# A nanobody against a loop of a HicA family toxin

A leucine projecting from a short, glycine-rich loop marked the site on this target, a HicA family toxin from a type II toxin-antitoxin system. The binder was a 122-residue nanobody. All structures and binding outcomes described here were computed, and none came from experiment.

Target sequence: MSEPLRAKSGELTADEILDILREGRRVIVEAEMLGGVHEVSLRHDGTTFYCDTPTTLHKHAEEEEMRNCIVKMGYAKDE

Starting nanobody: QVQLQESGGGLVQAGGSLRLSCAASGNTDGILDMGWYRQAPGKERELVAGINLLEVANYADSVKGRFTISRDNAKNTVYLQMNSLKPEDTAVYYCAVRARRSPRSTAKIIYWGQGTQVTVSS

Computed backbone of the complex, before any changes:
Amino acid sequence: MSEPLRAKSGELTADEILDILREGRRVIVEAEMLGGVHEVSLRHDGTTFYCDTPTTLHKHAEEEEMRNCIVKMGYAKDE
Amino acid sequence: QVQLQESGGGLVQAGGSLRLSCAASGNTDGILDMGWYRQAPGKERELVAGINLLEVANYADSVKGRFTISRDNAKNTVYLQMNSLKPEDTAVYYCAVRARRSPRSTAKIIYWGQGTQVTVSS
């Protein structure tokens, strides 16, 4: 399987991230918050989109739900 | 243009508890995370706890197991439950909100509350 793509928040657009996920490749985002950084693993298993945080795995059935999460959380470059 | 309203500080005996609240108002759509910093006399302002929209939480080592951060997204309010308080927790506690500068910006800004004094007596 392909090696995960690593990116900082704001390096990739939401479309770019989703294109990579649809190819079956994981994206690891270095996300910022108060007090420092953490990693979030974004992936798609063919059926479900996943946002795997240090504390909780979030699942999205639809691509638009995943897009909204990526945008809301600031993982993607703003349009 | 985010306004922060803090409450819950005060004087408490060692071993006691306090609960801080901070409500955000104004242009809240860009809020990414909320939290608390503190500053004691002669020391630098330090993170106490932060929490984001997915409820990933970050704590200073000195407060882990004693303090709990939570948020109510519907009210744009962050809470800090402080248990087993020690004299070294004495500080001004500042609410902090990290938000996008504007809807299309990758730039972030931190808004600060006015601060609330927490004093823990021995």

Residues were numbered sequentially along each chain, without an antibody numbering scheme. Initially, nanobody Asp33, Tyr37, Leu47, Asn58 and Arg98 surrounded target Glu32 through Gly35, including that leucine, Leu34. CDR2 also covered target His38, Thr53, Pro54, His58 and Met73, while Arg100 of CDR3 reached the backbone of target Val71 and Lys72.

Each mutant was made from, and compared with, the reference, meaning the best design up to that point. Substitutions and unlabelled residues belong to the nanobody.

## CDR2 and the floor beneath the target loop

Predicted engagement of the target by the D29N/G35K/G50N mutant waned sharply. No reliable complex emerged, so its contacts were unknown. Asp29 had made no lasting contact, whereas Gly35 and Gly50 had grazed target Leu34 and Met33, respectively. Side chains at these glycines may have filled space needed by the target loop.

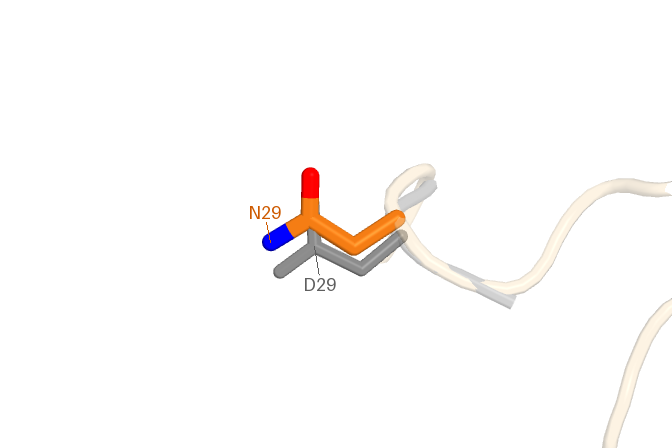
D29N laid onto the reference pose, with the old side chain gray and the new one orange; target residues, blue in the close-ups, were too distant to be drawn here. Throughout, dashed lines are the polar contacts of just the one model drawn; the text goes by what most predictions agree on, which may be fewer bonds.

The G50M/R98K/R104G mutant was predicted to be a far weaker binder than the reference, and could not be placed with confidence. Arg98 had lain against target Glu32 and Leu34 and hydrogen-bonded to the Glu32 backbone. Lysine kept the charge but offered less reach, and methionine added bulk at position 50. Arg104 had only brushed target Asp78 and Glu79.

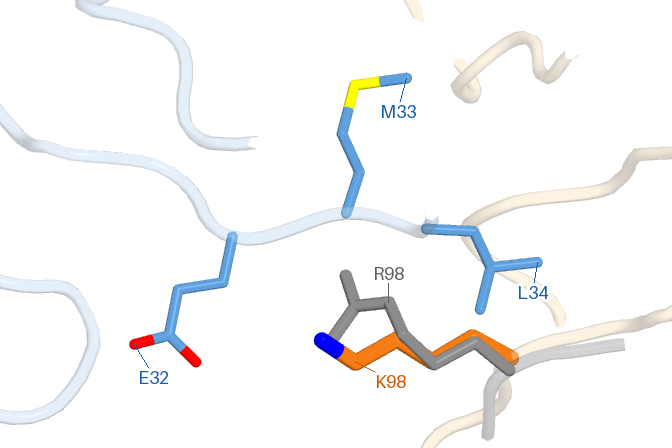
R98K with target Glu32, Met33 and Leu34.

Carrying G50R and L54N, the binder formed a modelled interaction much weaker than that of the reference, with no dependable pose. Leu54 had rested on target Thr53, His58 and Met73, a partly nonpolar patch that a short amide would probably cover poorly. Crowding by Arg50 was an equally plausible cause.

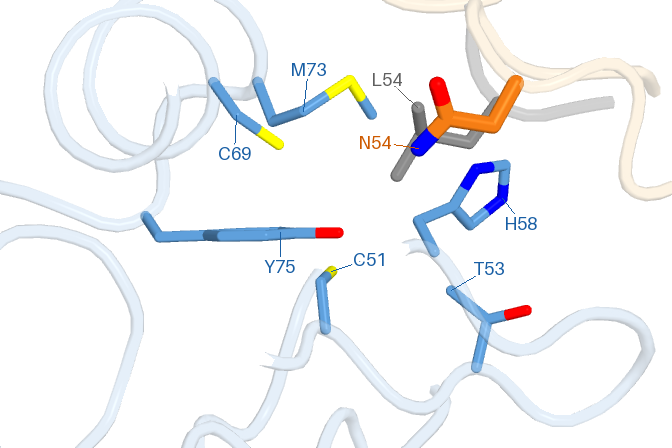
L54N laid onto the reference pose, near target Thr53, His58 and Met73.

Computed engagement by the G50V/V56N/S105W mutant fell steeply, leaving its placement uncertain. Val56 had fitted against target His38, Thr53 and Pro54, and Ser105 had skimmed target Asp78. Polarity at position 56 or bulk at 105 could have contributed, although enlargement of Gly50 was common to all these mutants.

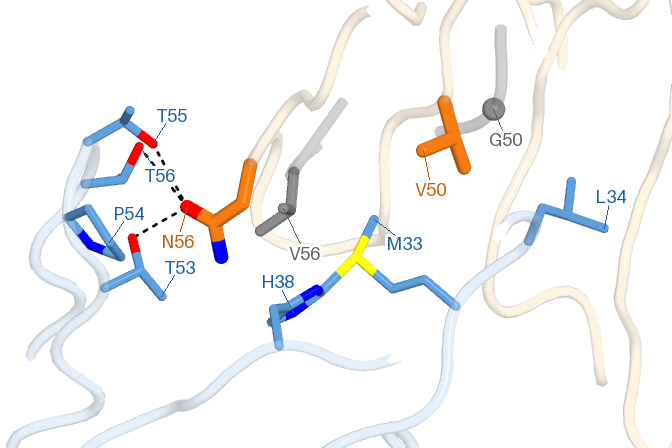
V56N and G50V with target Met33, Leu34, His38, Thr53 and Pro54.

## The CDR1 and CDR3 flanks

The D33N/L53H/T106N mutant was a weaker predicted binder than the reference. Asn33 kept the contact with target Met33 and added a hydrogen bond to the target Leu34 backbone. His53, like the leucine, lay against target Lys72 and Met73, while position 106 went from brushing target Asp78 to touching Lys77. Arg98 gained a salt bridge to target Glu32, but Arg100 lost its bond to the target Lys72 backbone. These mixed changes did not clearly explain the decline.

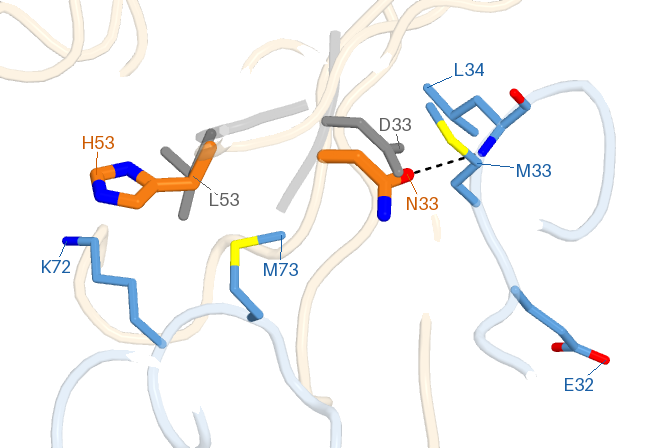
D33N and L53H with target Met33, Leu34, Lys72 and Met73.

Carrying L32N, N52D and R98L, the binder formed a predicted interaction that roughly matched that of the reference. Asn32 hydrogen-bonded to the target Lys72 backbone, which leucine had hardly reached, and Asp52 retained the contact with target Met73. Leu98 still touched target Leu34 but lost the bond to Glu32. Elsewhere, Thr106 gained a backbone bond to target Asp78, and Arg100 lost one to target Val71. Gains and losses may have cancelled.

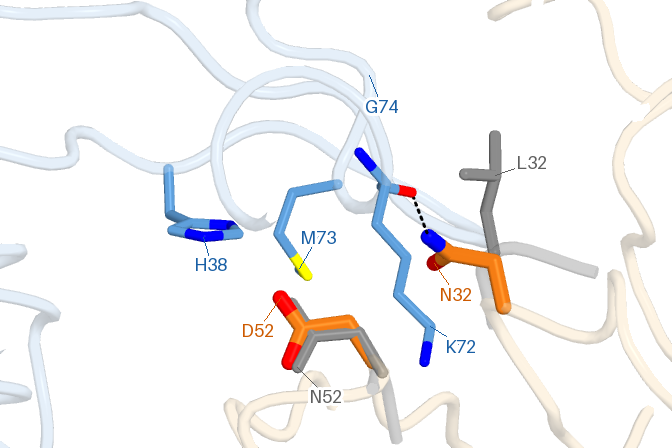
N52D and L32N with target His38, Lys72 and Met73.

Modelled engagement by the E55G/R98L/R104H mutant dropped markedly, and no credible pose was obtained. Glu55 and Arg104 had been only marginal contacts, near target Thr55 and Asp78. Because the preceding mutant had tolerated Leu98, context evidently mattered: Asn32 was now absent, and Gly55 may have loosened CDR2.

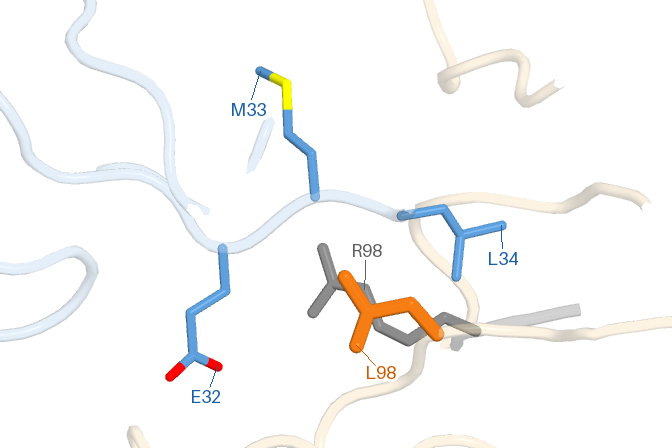
R98L with target Glu32, Met33 and Leu34.

The A96D/S105K/I110W mutant was computed to be a much weaker binder than the reference, without a well-defined complex. Ala96 and Ile110 had both bordered target Leu34, so a carboxylate or a large indole there might have spoiled the leucine's nonpolar surroundings. The effect of Lys105, at the edge near target Asp78, could not be separated.

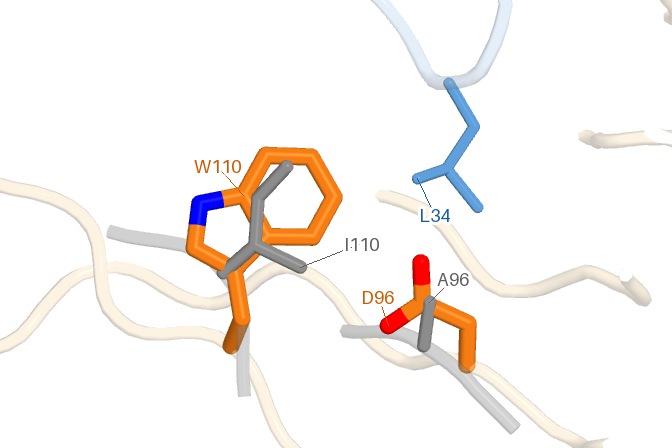
I110W and A96D with target Leu34.

Carrying D33W, N52G and R98W, the binder formed an interaction predicted to be far weaker than that of the reference, and its position was unresolved. Asp33 and Arg98 had flanked target Glu32 through Leu34, where two tryptophans probably left too little room. Gly52 also removed the side chain that had met target Met73.

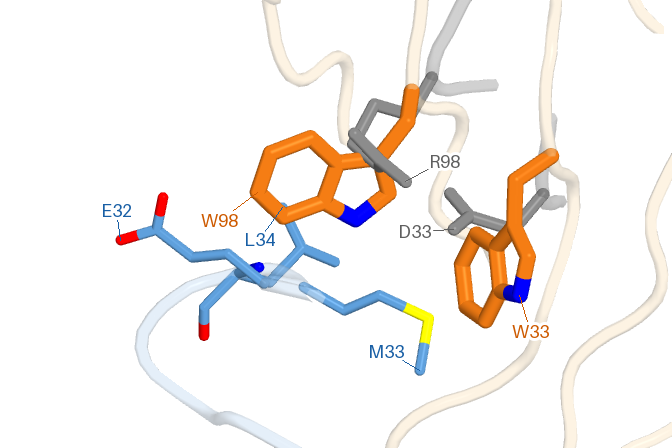
R98W and D33W with target Glu32, Met33 and Leu34.

## The Leu34 pocket and the Asp78 edge

Predicted engagement by the G35T/L54G mutant waned. Thr35 pressed against target Leu34 more fully than glycine had, but Tyr37 and Leu47 lost that leucine, and Asn58 lost its bond to the target Gly35 backbone. The threonine may have displaced the loop. Gly54 meanwhile kept only faint contact with target Thr53, His58 and Met73, which Leu54 had covered.

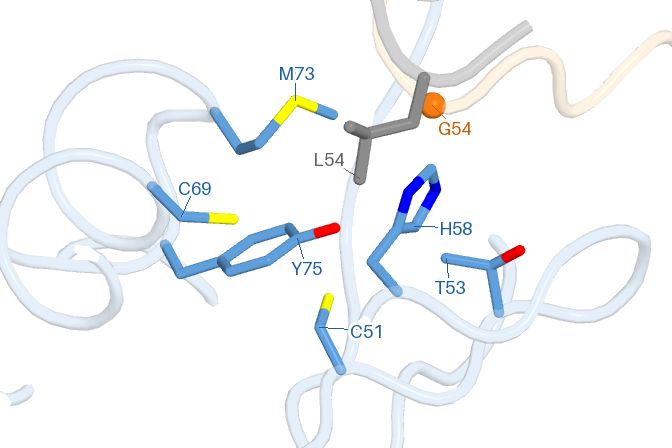
L54G with target Thr53, His58 and Met73.

The G50A/T106S mutant was a stronger predicted binder than the reference, and replaced it. Ala50 met target Leu34, whereas glycine had only grazed Met33. Ser106 hydrogen-bonded to target Asp78 through both backbone and side chain, where threonine had made little contact. Leu32 also settled against target Met73, although Leu47 left target Leu34. A methyl group apparently fitted at position 50 where larger side chains had not, but neither substitution was tested alone.

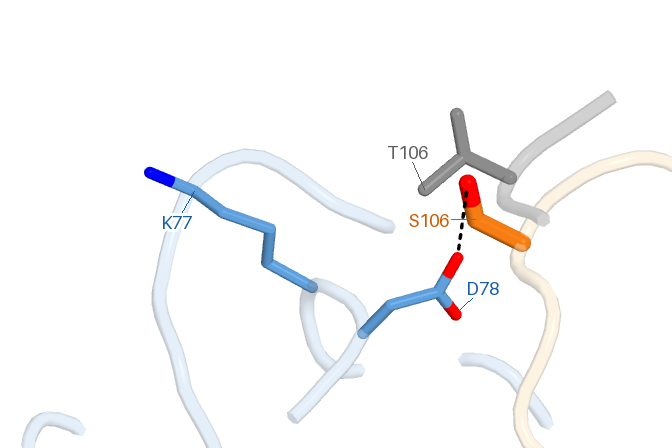
T106S with target Lys77 and Asp78.

## The helix end at Lys72

Carrying L32N, R104M and I110T, the binder formed a computed interaction about equal to that of the reference, which was retained. Asn32 exchanged the leucine's contact with target Met73 for a hydrogen bond to the target Lys72 backbone. Met104 stayed as peripheral to target Asp78 as arginine had been. The smaller Thr110 largely withdrew from target Leu34, possibly offsetting the new bond.

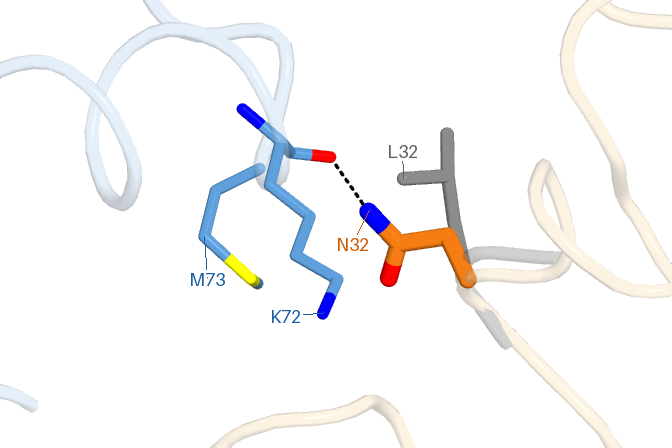
L32N with target Lys72 and Met73.

Predicted engagement by the G30I/L32N/R104M mutant intensified, making it the new reference. Asn32 again bonded to the target Lys72 backbone, Met104 remained marginal, and Arg98 gained a salt bridge to target Glu32. Position 30 had no persistent target contact before or after. The advantage over the preceding mutant could have come from keeping Ile110 or from an indirect effect of Ile30 on CDR1.

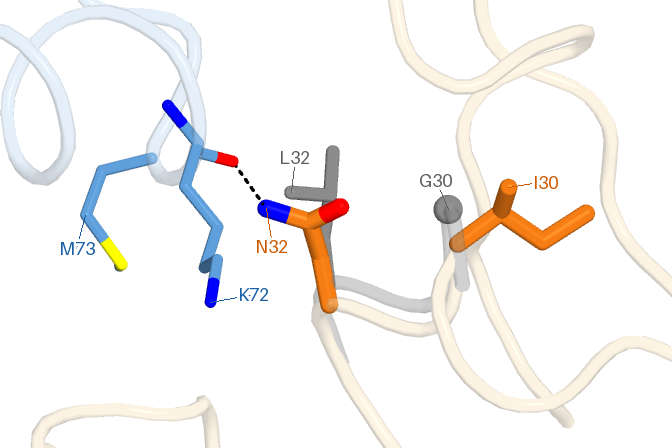
L32N and G30I with target Lys72 and Met73.

## The loop backbone and the rim of the site

The N58L/I109Y mutant was essentially no different from the reference in predicted binding, and was not carried forward. Asn58 had hydrogen-bonded to the backbone of target Leu34 and Gly35. Leucine gave up those bonds but lay along target Met33, Gly35 and Gly36, perhaps compensating through nonpolar contact. Position 109 stayed clear of the target, and the Arg98 salt bridge disappeared.

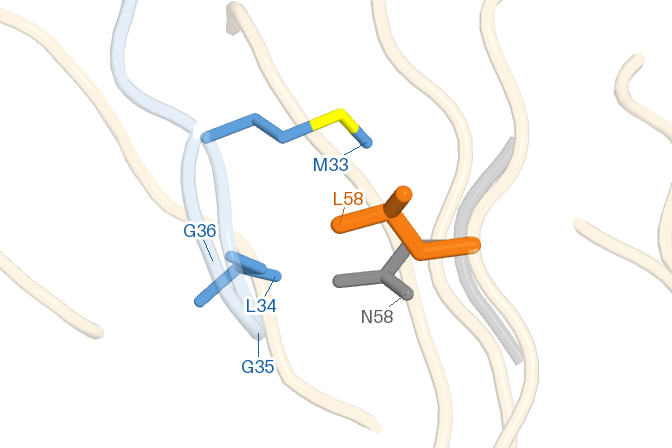
N58L with target Met33, Leu34, Gly35 and Gly36.

Carrying E55P, N58R and R100Y, the binder formed a modelled interaction far weaker than that of the reference. Pro55 gained a backbone bond to target Thr55, and Arg58 bonded to the backbone of target Gly35 and Val37. However, Tyr100 lost arginine's hydrogen bond and close contact with target Lys72. Leu54 left target His58, Val56 left target Thr53, and the Arg98 salt bridge broke, suggesting that the new bonds came at the expense of the wider fit.

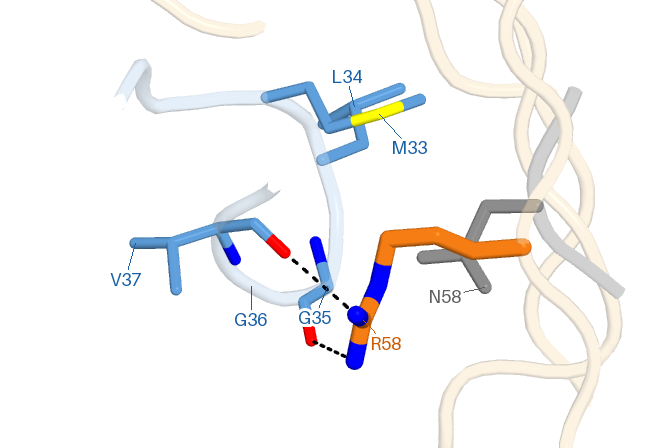
N58R with target Met33, Gly35, Gly36 and Val37.

Computed engagement by the A57L/R101V/A107R mutant increased, and it became the reference. Direct contacts explained little: Leu57 newly brushed target Met33 and Thr55, position 101 remained out of contact, and Arg107 only skirted target Asp78, as alanine had. Tyr37 gained a hydrogen bond to the target Gly35 backbone and the Glu55 backbone gained one to target Thr55, while Asn58 lay less closely against target Gly35. The benefit may have been an indirect adjustment of the fit.

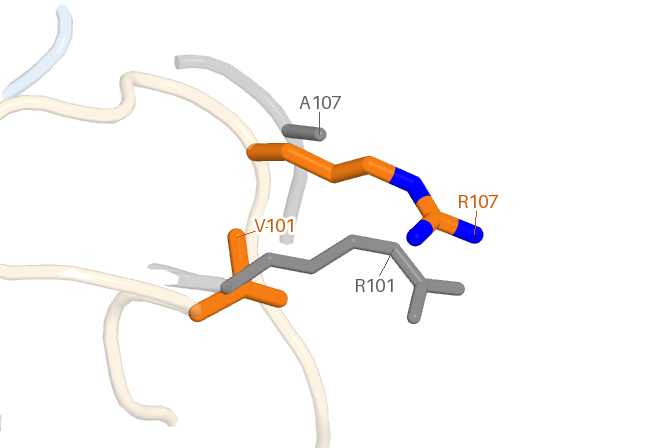
A107R and R101V, with no target residue near enough to be drawn.

The N32L/N52D/R98L mutant was predicted to bind more weakly than the reference. Leu32 lost the bond to the target Lys72 backbone. Leu98 still touched target Met33 and Leu34 but forfeited both the hydrogen bond and the salt bridge to Glu32. Closer contacts of Asp52 with target Met73 and Leu54 with target Cys69 and Tyr75, and an Arg100 bond to target Val71, apparently did not compensate. N52D and R98L had earlier been neutral alongside L32N, consistent with a benefit from Asn32.

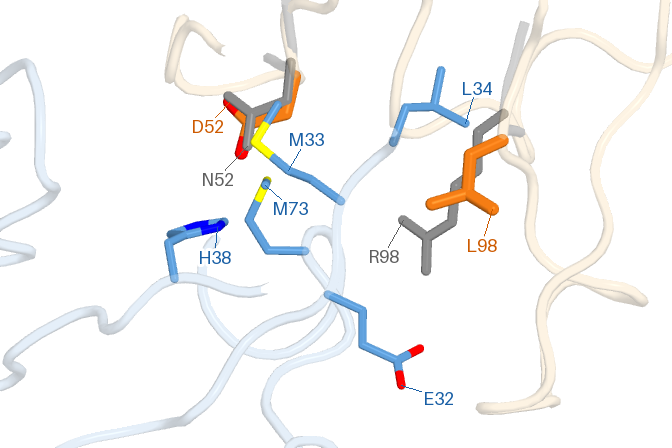
R98L and N52D with target Glu32, Met33, Leu34, His38 and Met73.

Carrying M34N, G35S and S106P, the binder formed an interaction predicted to be weaker than that of the reference. Pro106 rested against target Asp78 but lacked the backbone NH and hydroxyl available to serine. Asn34 lost methionine's slight contact with target Leu34, while Ser35 remained marginal there. The Tyr37 hydrogen bond and Arg98 salt bridge also disappeared, despite added contacts from Leu54 and Asn58. Replacing the normally buried Met34 may also have unsettled the nanobody.

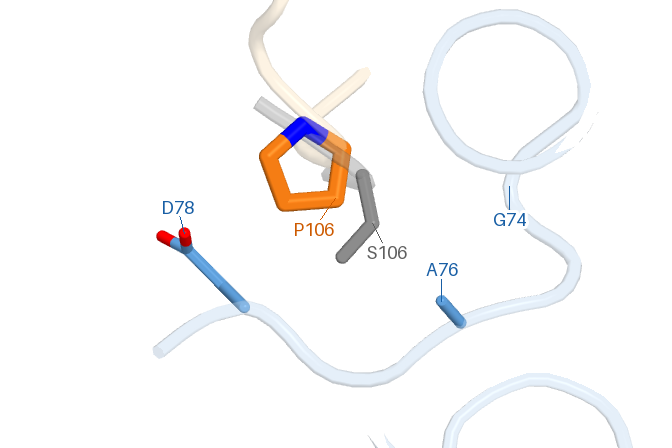
S106P with target Gly74, Ala76 and Asp78.

## The interface as a whole

The best design was the A57L/R101V/A107R mutant, which also inherited G50A, T106S, G30I, L32N and R104M. Its interface was modelled with confidence, and its predicted binding was far stronger than that of the starting nanobody.

Final nanobody: QVQLQESGGGLVQAGGSLRLSCAASGNTDIINDMGWYRQAPGKERELVAAINLLEVLNYADSVKGRFTISRDNAKNTVYLQMNSLKPEDTAVYYCAVRARVSPMSSRKIIYWGQGTQVTVSS

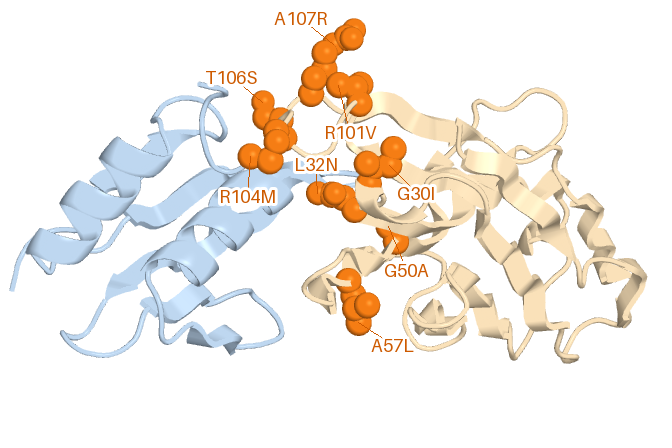
The final complex, with the target pale blue, the binder pale orange and side chains that differ from the start shown as orange spheres.

The predictions favored a snug, uncrowded pocket for target Leu34, lined by Tyr37, Ala50 and Ile110, with glycine kept at nanobody position 35. They also favored nonpolar Leu53, Leu54 and Val56 over the surface formed by target Met73, His58, Thr53 and Pro54. Around these, the preferred polar partners were Arg98 for target Glu32, Asn32 for the target Lys72 backbone with Arg100 alongside, and Ser106 for target Asp78. Asp33, Tyr37 and Asn58 bonded to the target loop's backbone, although leucine was tolerated at position 58.

Because substitutions always came in groups, the features to avoid were inferred from patterns. The predictions disfavored anything larger than alanine at position 50, a side chain at 35, charge or bulk crowding target Leu34, small or polar replacements for Leu54, and proline at 106. New hydrogen bonds offered no predicted benefit when the surrounding contacts were lost.